Q: The target is a bacterial SinR family protein, with this sequence: MNTYLISYDMAGGGDYDALHEAIKAYGHWAHITESLFAVKSSLSAKEIRDDIWQYLPSGSRLIIVKSGTESAWSNVICTNEWLKKNL

The starting minibinder is: NNEDEDDVDLEDLSPDELARFLARLFRRITRELRRDGRKASKKQRRIFIEMMREIIDSYGNYFENADVSEEAEDAFYNAANELSEALRALEQ

Predicted starting complex, target first:
């Protein structure tokens, strides 16, 4: 499995609860900032993008990035240890 | 023996047993916070949030070095991440 960052800007009229439910359905997730999640998945970035894009209304923005080799964070929503283990 | 069963504490649980126990506890706390957390004063909320974050971080660090199954560890983190969301919401 790889770790992917999911960053979005939701256009007006979007359903945040439905989007968050879809992300959490991956079963391995962290809510990092208000509009930034991480998931672990065996899917490709393209497959995750296509899956998540369905929940975003026209005019939204989305990027999926595979986690790299270096990271740092401060005052995030999720647990620090999940990020240490998986990011 | 029955006399020792009531004295079992968290330190006596296997890593898997502890992770599952914490997951259940964190889910209960999350439900209570989402329902009633804002009834506490801002000072009481801040103290509770700081305490819970320290507890979550401490057990997360413990599980990094423990012989915990992937399944039990996932249960812990899913519950801990839900609780972390609720704590952040309560801060606002």
């Amino acid at each position: 499995m790889n770790t992917y960052l999911i960053s979005y800007d939701m256009a007006g009229g979007g359903d945040y609860d439905a989007l968050h439910e879809a992300i959490k359905a991956y079963g391995h997730w962290a809510h990092i900032t208000e509009s930034l999640f991480a998931v672990k998945s065996s899917l490709s970035a393209k497959e995750i993008r296509d899956d998540i894009w369905q929940y975003l209304p026209s005019g939204s923005r989305l990027i999926i990035v595979k986690s790299g080799t270096e990271s740092a964070w401060s005052n995030v929503i999720c647990t620090n240890e999940w990020l240490k283990k998986n990011l | 023996n029955n006399e020792d069963e009531d004295d079992v504490d968290l330190e006596d649980l296997s890593p898997d047993e502890l992770a599952r126990f914490l997951a259940r506890l964190f889910r209960r706390i999350t439900r209570e916070l989402r329902r009633d957390g804002r009834k506490a004063s801002k000072k009481q909320r801040r103290i509770f949030i700081e305490m819970m974050r320290e507890i979550i971080d401490s057990y997360g660090n413990y599980f990094e070095n423990a012989d915990v199954s992937e399944e039990a560890e996932d249960a812990f983190y899913n519950a801990a991440n839900e609780l972390s969301e609720a704590l952040r919401a309560l801060e606002q």

All structures and effects discussed here come from computational prediction, not measurement.

The first candidate is S to L at position 84, in the binder's fourth helix, where serine rests against target C78. What is the predicted impact on binding strength?

A: Predicted binding is essentially unaffected, so the starting sequence remains the working design. Leucine reaches target T79 as well as C78, but binder I56 and N81 each lose a contact with that threonine. Gains and losses may cancel.

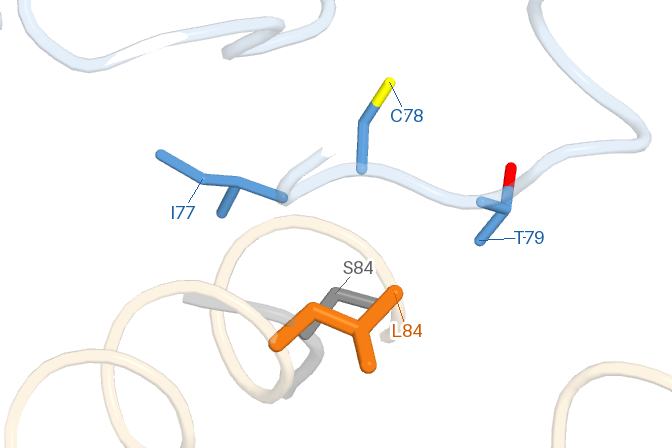
S to L at position 84 beside target I77, C78 and T79, with the old side chain gray, the new one orange and target residues blue. In every panel, a dashed line is a polar contact in that particular model; a bond that most other predictions lack is treated as absent in the text.

Q: Next come I to L at position 56, N to S at 61 and E to A at 73. Binder I56 touches target T79, N61 grazes target E81, and E73 forms a salt bridge with target K85. True or false: this candidate is predicted to bind less tightly than the working design.

A: True, and it is set aside. Its placement on the target is uncertain. Alanine cannot pair with a lysine's charge, which may matter, though the three mutations cannot be separated.

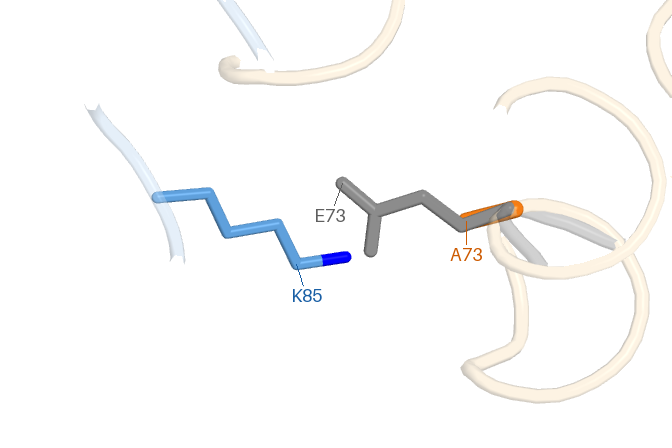
E to A at position 73, with target K85.

Q: Take E to A at position 73, Y to F at 77 and N to D at 81. Binder E73 pairs with target K85, and Y77 lies against target E81 and W82. Binder N81 hydrogen-bonds to target W29 and T79. Which is predicted to bind more strongly, candidate or working design?

A: The working design, by a wide margin. No reliable bound arrangement emerges for the candidate. Losing a salt bridge, a hydroxyl and an amide's hydrogen-bond donor together could be responsible.

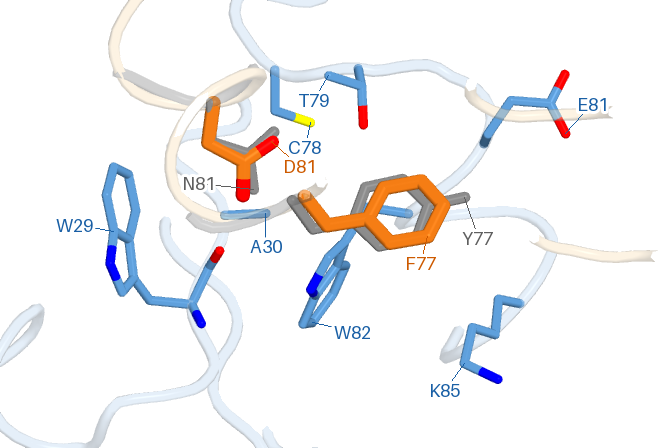
N to D at position 81 and Y to F at 77, overlaid on the earlier pose near target W29, T79, E81 and W82.

Q: What does R to W at position 88 do to predicted binding? The binder's arginine, in helix 4, leans on target I77.

A: Predicted strength increases, and this becomes the working design. Tryptophan keeps the contact with target I77 and adds one with target E34. Its broad, rigid ring probably covers these loop residues better than a flexible arginine does.

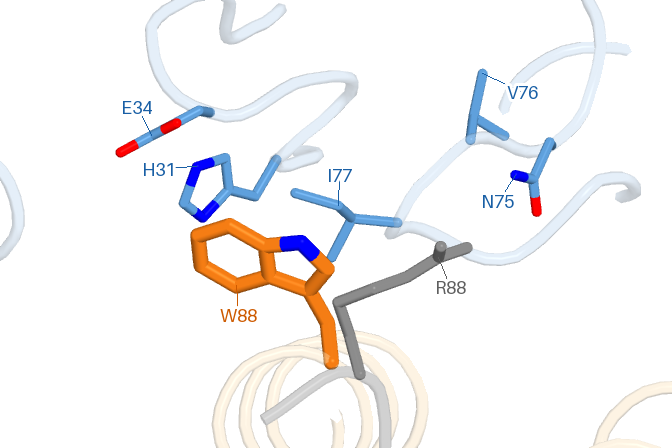
R to W at position 88, with target H31, E34 and I77.

Q: Consider R to K at position 28, I to L at 47 and W to R at 88. The first two have no lasting target contact, while W88 touches target E34 and I77. True or false: predicted binding weakens.

A: True, so W88 stays. Arginine touches target I77 and hydrogen-bonds to target N75 and V76, yet those bonds apparently do not replace the ring. That fits the preceding single mutation, although the other two changes may contribute.

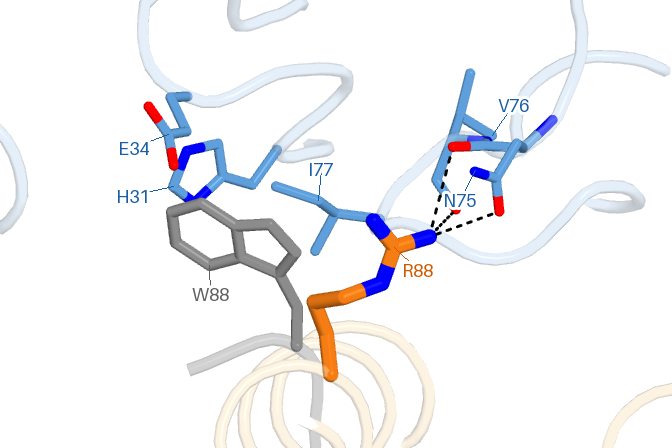
W to R at position 88, with target E34, N75, V76 and I77.

Q: Now D to T at position 57, E to Q at 64, N to H at 78 and N to Q at 81. Binder D57 sits near the like-charged target E81, and E64 pairs with target K84. Binder N78 hydrogen-bonds to the backbone of target G27, and N81 to target W29 and T79. How does this rank against the working design?

A: The working design is predicted to bind more strongly and is kept. Binder Q81 preserves the hydrogen bonds, but T57, Q64 and H78 only brush the target. Losing the salt bridge and the bond to target G27 may outweigh any relief from charge repulsion.

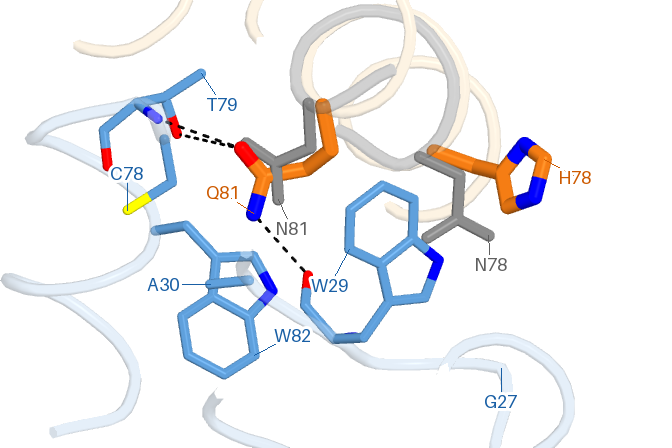
N to Q at position 81 and N to H at 78, with target G27, W29, T79 and W82.

Q: With W88 in place, what is the expected impact of S to L at position 84, where serine still touches target C78?

A: Expected binding is about the same, and serine stays. Leucine again spans target C78 and T79, while binder R53 gains hydrogen bonds to the backbone of target V76 and I77. The contacts do not explain why this brings no benefit.

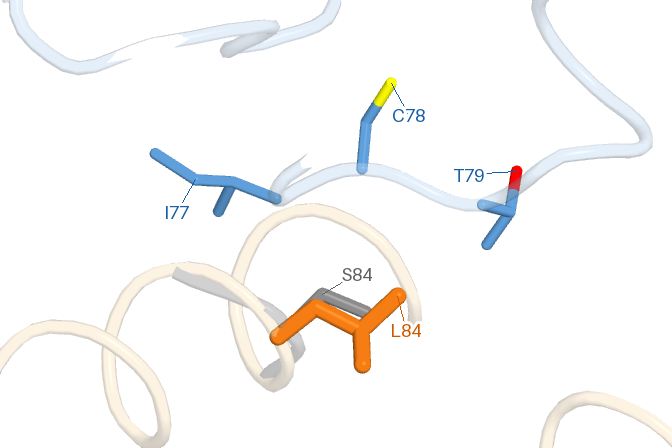
S to L at position 84, with target I77, C78 and T79.

Q: Binder D74, in helix 4, lies against target H28. True or false: D to I at position 74 gives weaker predicted binding.

A: False; it is predicted to bind more tightly, and I74 joins the working design. The partner is still target H28. A branched hydrocarbon may suit the histidine ring better, and it avoids the cost of stripping water from a carboxylate.

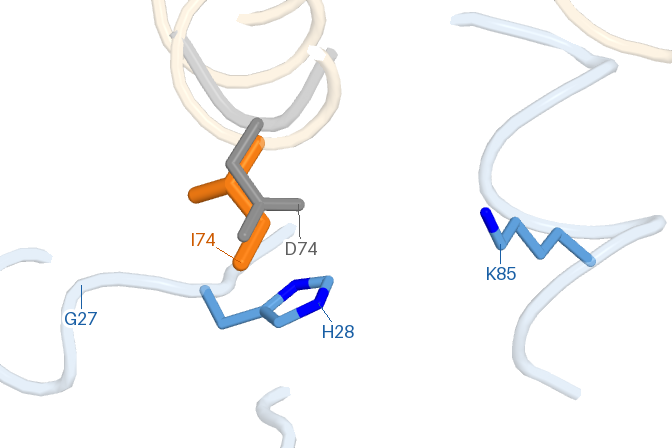
D to I at position 74, with target G27, H28 and K85.

Q: Another candidate has A to Y at position 80, E to H at 82, E to I at 85 and W to Y at 88. Binder A80 skims target T79, E82 and E85 form salt bridges with target K24, E85 also hydrogen-bonds to target H31, and W88 covers target E34 and I77. Which design ranks higher?

A: The working design is predicted to be far stronger. The candidate cannot be placed with confidence. Removing both acidic partners of target K24 is a plausible cause, as is crowding from the tyrosine at binder position 80.

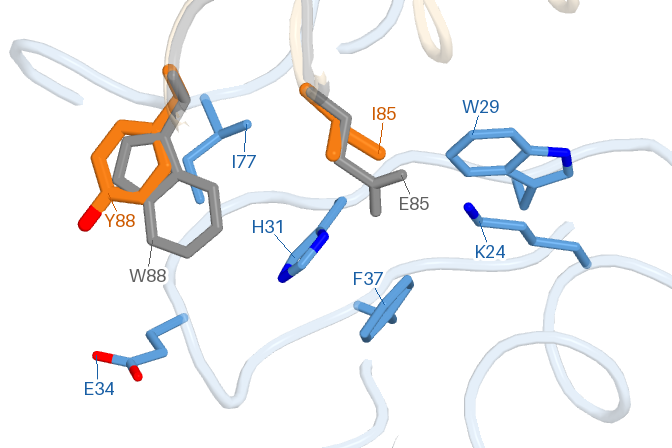
W to Y at position 88 and E to I at 85, overlaid on the earlier pose near target K24, H31, E34 and I77.

Q: What is the modelled effect of D to E at position 57, N to F at 65 and N to E at 81? Binder D57 is near target E81, N65 has no regular partner, and N81 hydrogen-bonds to target W29 and T79.

A: Modelled binding strengthens, and all three are carried forward. Binder E81 loses the backbone bond to target W29 but keeps those to target T79, and nestles among target W29, C78 and W82. Binder E57 now touches target E81 despite their like charges, while F65 stays unengaged. The longer side chains may fit more snugly, but no single mutation can take the credit.

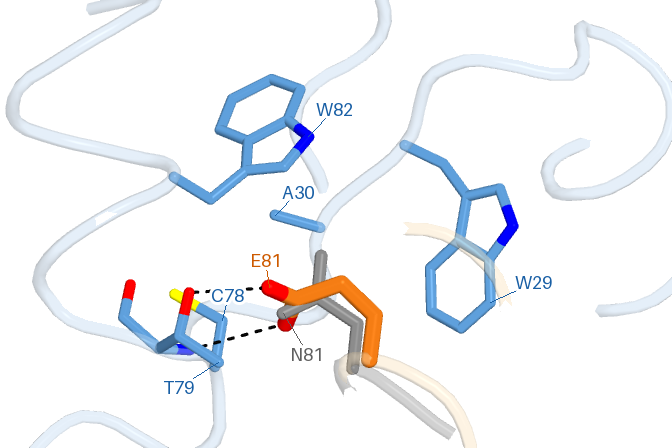
N to E at position 81, with target W29, C78, T79 and W82.

Q: Next are E to K at position 57, N to S at 61, and E to D at both 81 and 82. Binder E57 and N61 border target E81, binder E81 bonds to target T79, and binder E82 meets target K24 and W29. True or false: predicted binding is less tight.

A: True, by a large margin, so the candidate is dropped. Its bound position is unresolved. Aspartate keeps the charge but is one carbon shorter, so lost reach is one possible explanation alongside the other two changes.

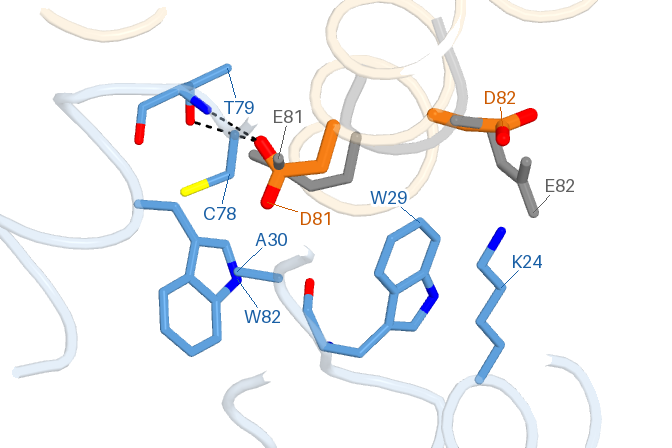
E to D at positions 81 and 82, with target K24, W29, T79 and W82.

Q: Binder D6, in helix 1, makes no sustained contact with the target. How does D to L at position 6 rank against the working design?

A: They look equivalent in the prediction, and the mutation is not kept. Leucine also finds no partner on the target, which probably explains the tie.

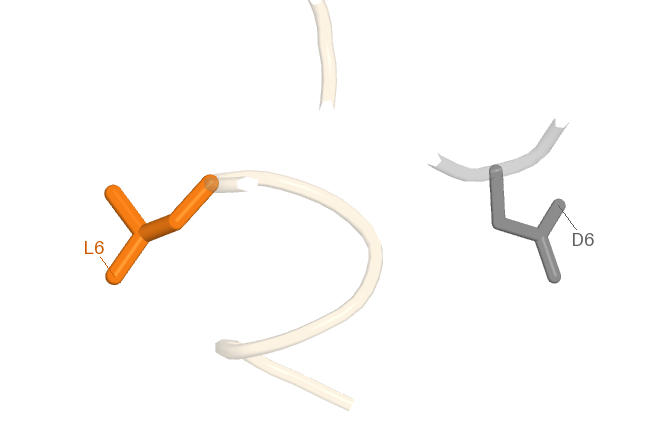
D to L at position 6, with the old binder overlaid on the new pose and no target residue close enough to draw.

Q: Identify the predicted impact of E to D at position 57, I to L at 74, E to A at 81 and E to Q at 85. Binder E57 touches target E81, and I74 target H28. Binder E81 bonds to target T79, and E85 to target K24 and H31.

A: Predicted strength falls sharply, and the working design stands. There is no dependable complex to inspect. Alanine cannot make glutamate's hydrogen bonds and glutamine cannot form its salt bridge, so either or both may contribute.

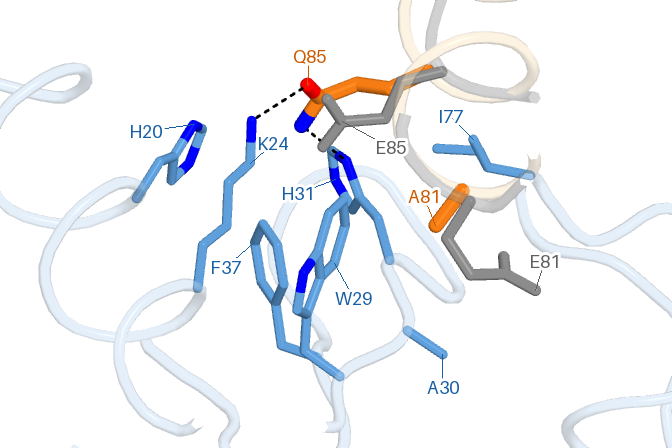
E to Q at position 85 and E to A at 81, with target K24, W29 and H31.

Q: Take E to A at position 57, E to P at both 73 and 81, and E to N at 85. These binder glutamates contact target E81, K85, T79 and K24, respectively. True or false: the candidate is expected to bind less tightly.

A: True; expected binding is far weaker, and it is discarded. How it would sit on the target is unclear. Proline lacks the backbone hydrogen-bond donor a helix relies on, so two of them may distort helix 4, on top of the lost side-chain interactions.

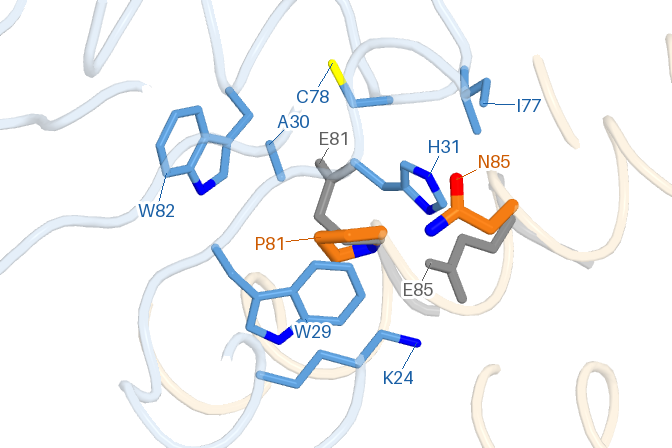
E to P at position 81 and E to N at 85, overlaid on the earlier pose near target K24, W29, H31 and W82.

Q: Now D to L at position 6, D to G at 12, N to V at 61 and S to V at 84. Binder D6 and D12 have no stable target partners, N61 grazes target E81, and S84 only skims target I77, C78 and T79. Is the candidate or the working design predicted to be stronger?

A: The candidate appears stronger in the prediction, and all four mutations are adopted. Binder V61 settles against target E81, and V84 against target C78 and T79. Binder R53 gains bonds to the backbone of target I77 and C78, while binder I56 and E85 each lose a contact. The valines may improve the fit, but leucine at 84 made the same contacts without benefit, so the cause remains uncertain.

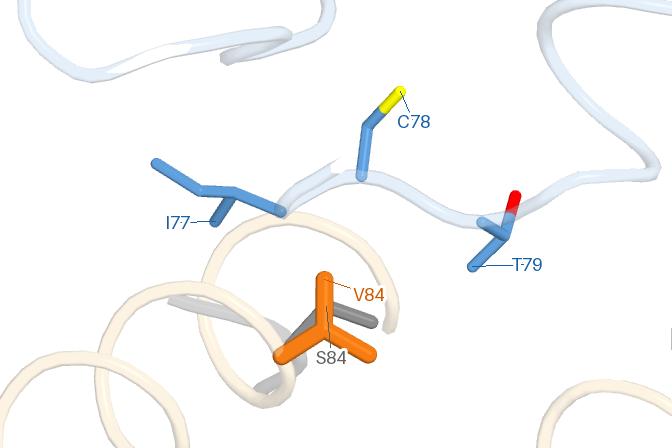
S to V at position 84, with target I77, C78 and T79.

Q: Binder N78 hydrogen-bonds to the backbone of target G27. What is the computed impact of N to Y at position 78?

A: Computed binding is roughly unchanged, so asparagine stays. Tyrosine gives up the hydrogen bond and lies against target K24, G27 and W29, apparently an even trade.

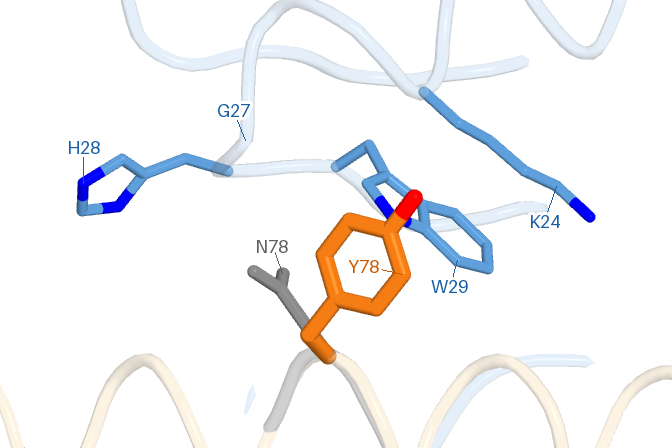
N to Y at position 78, with target K24, G27, H28 and W29.

Q: Which design is best overall?

A: The working design, which is predicted to bind far better than the start. It carries L6, G12, E57, V61, F65, I74, E81, V84 and W88, and its sequence is: NNEDELDVDLEGLSPDELARFLARLFRRITRELRRDGRKASKKQRRIFIEMMREIIESYGVYFEFADVSEEAEIAFYNAAEELVEALWALEQ

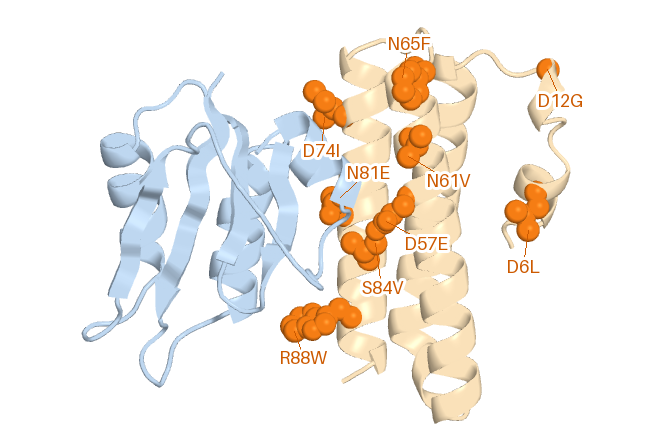
The whole final complex, with the target pale blue, the binder pale orange and side chains that differ from the start as orange spheres.

Q: What does this target want from a binder?

A: The predictions favor an interface carried by binder helix 4, supported by R53, E57 and V61 in helix 3. The clearest evidence, from single mutations, is for tryptophan at 88 over target E34 and I77, and nonpolar isoleucine at 74 against target H28.

Less directly, they favor glutamates at 82 and 85 for target K24, at 73 for target K85, and at 81 to bond with target T79 beside its W29 and W82. The best design also places aromatic Y77 against target W82 and compact V84 against target C78 and T79, while position 78 accepts asparagine or tyrosine.

The predictions disfavor combinations that shorten or neutralize those glutamates or put proline in helix 4. Extra contact alone is not always rewarded, as leucine at 84 shows.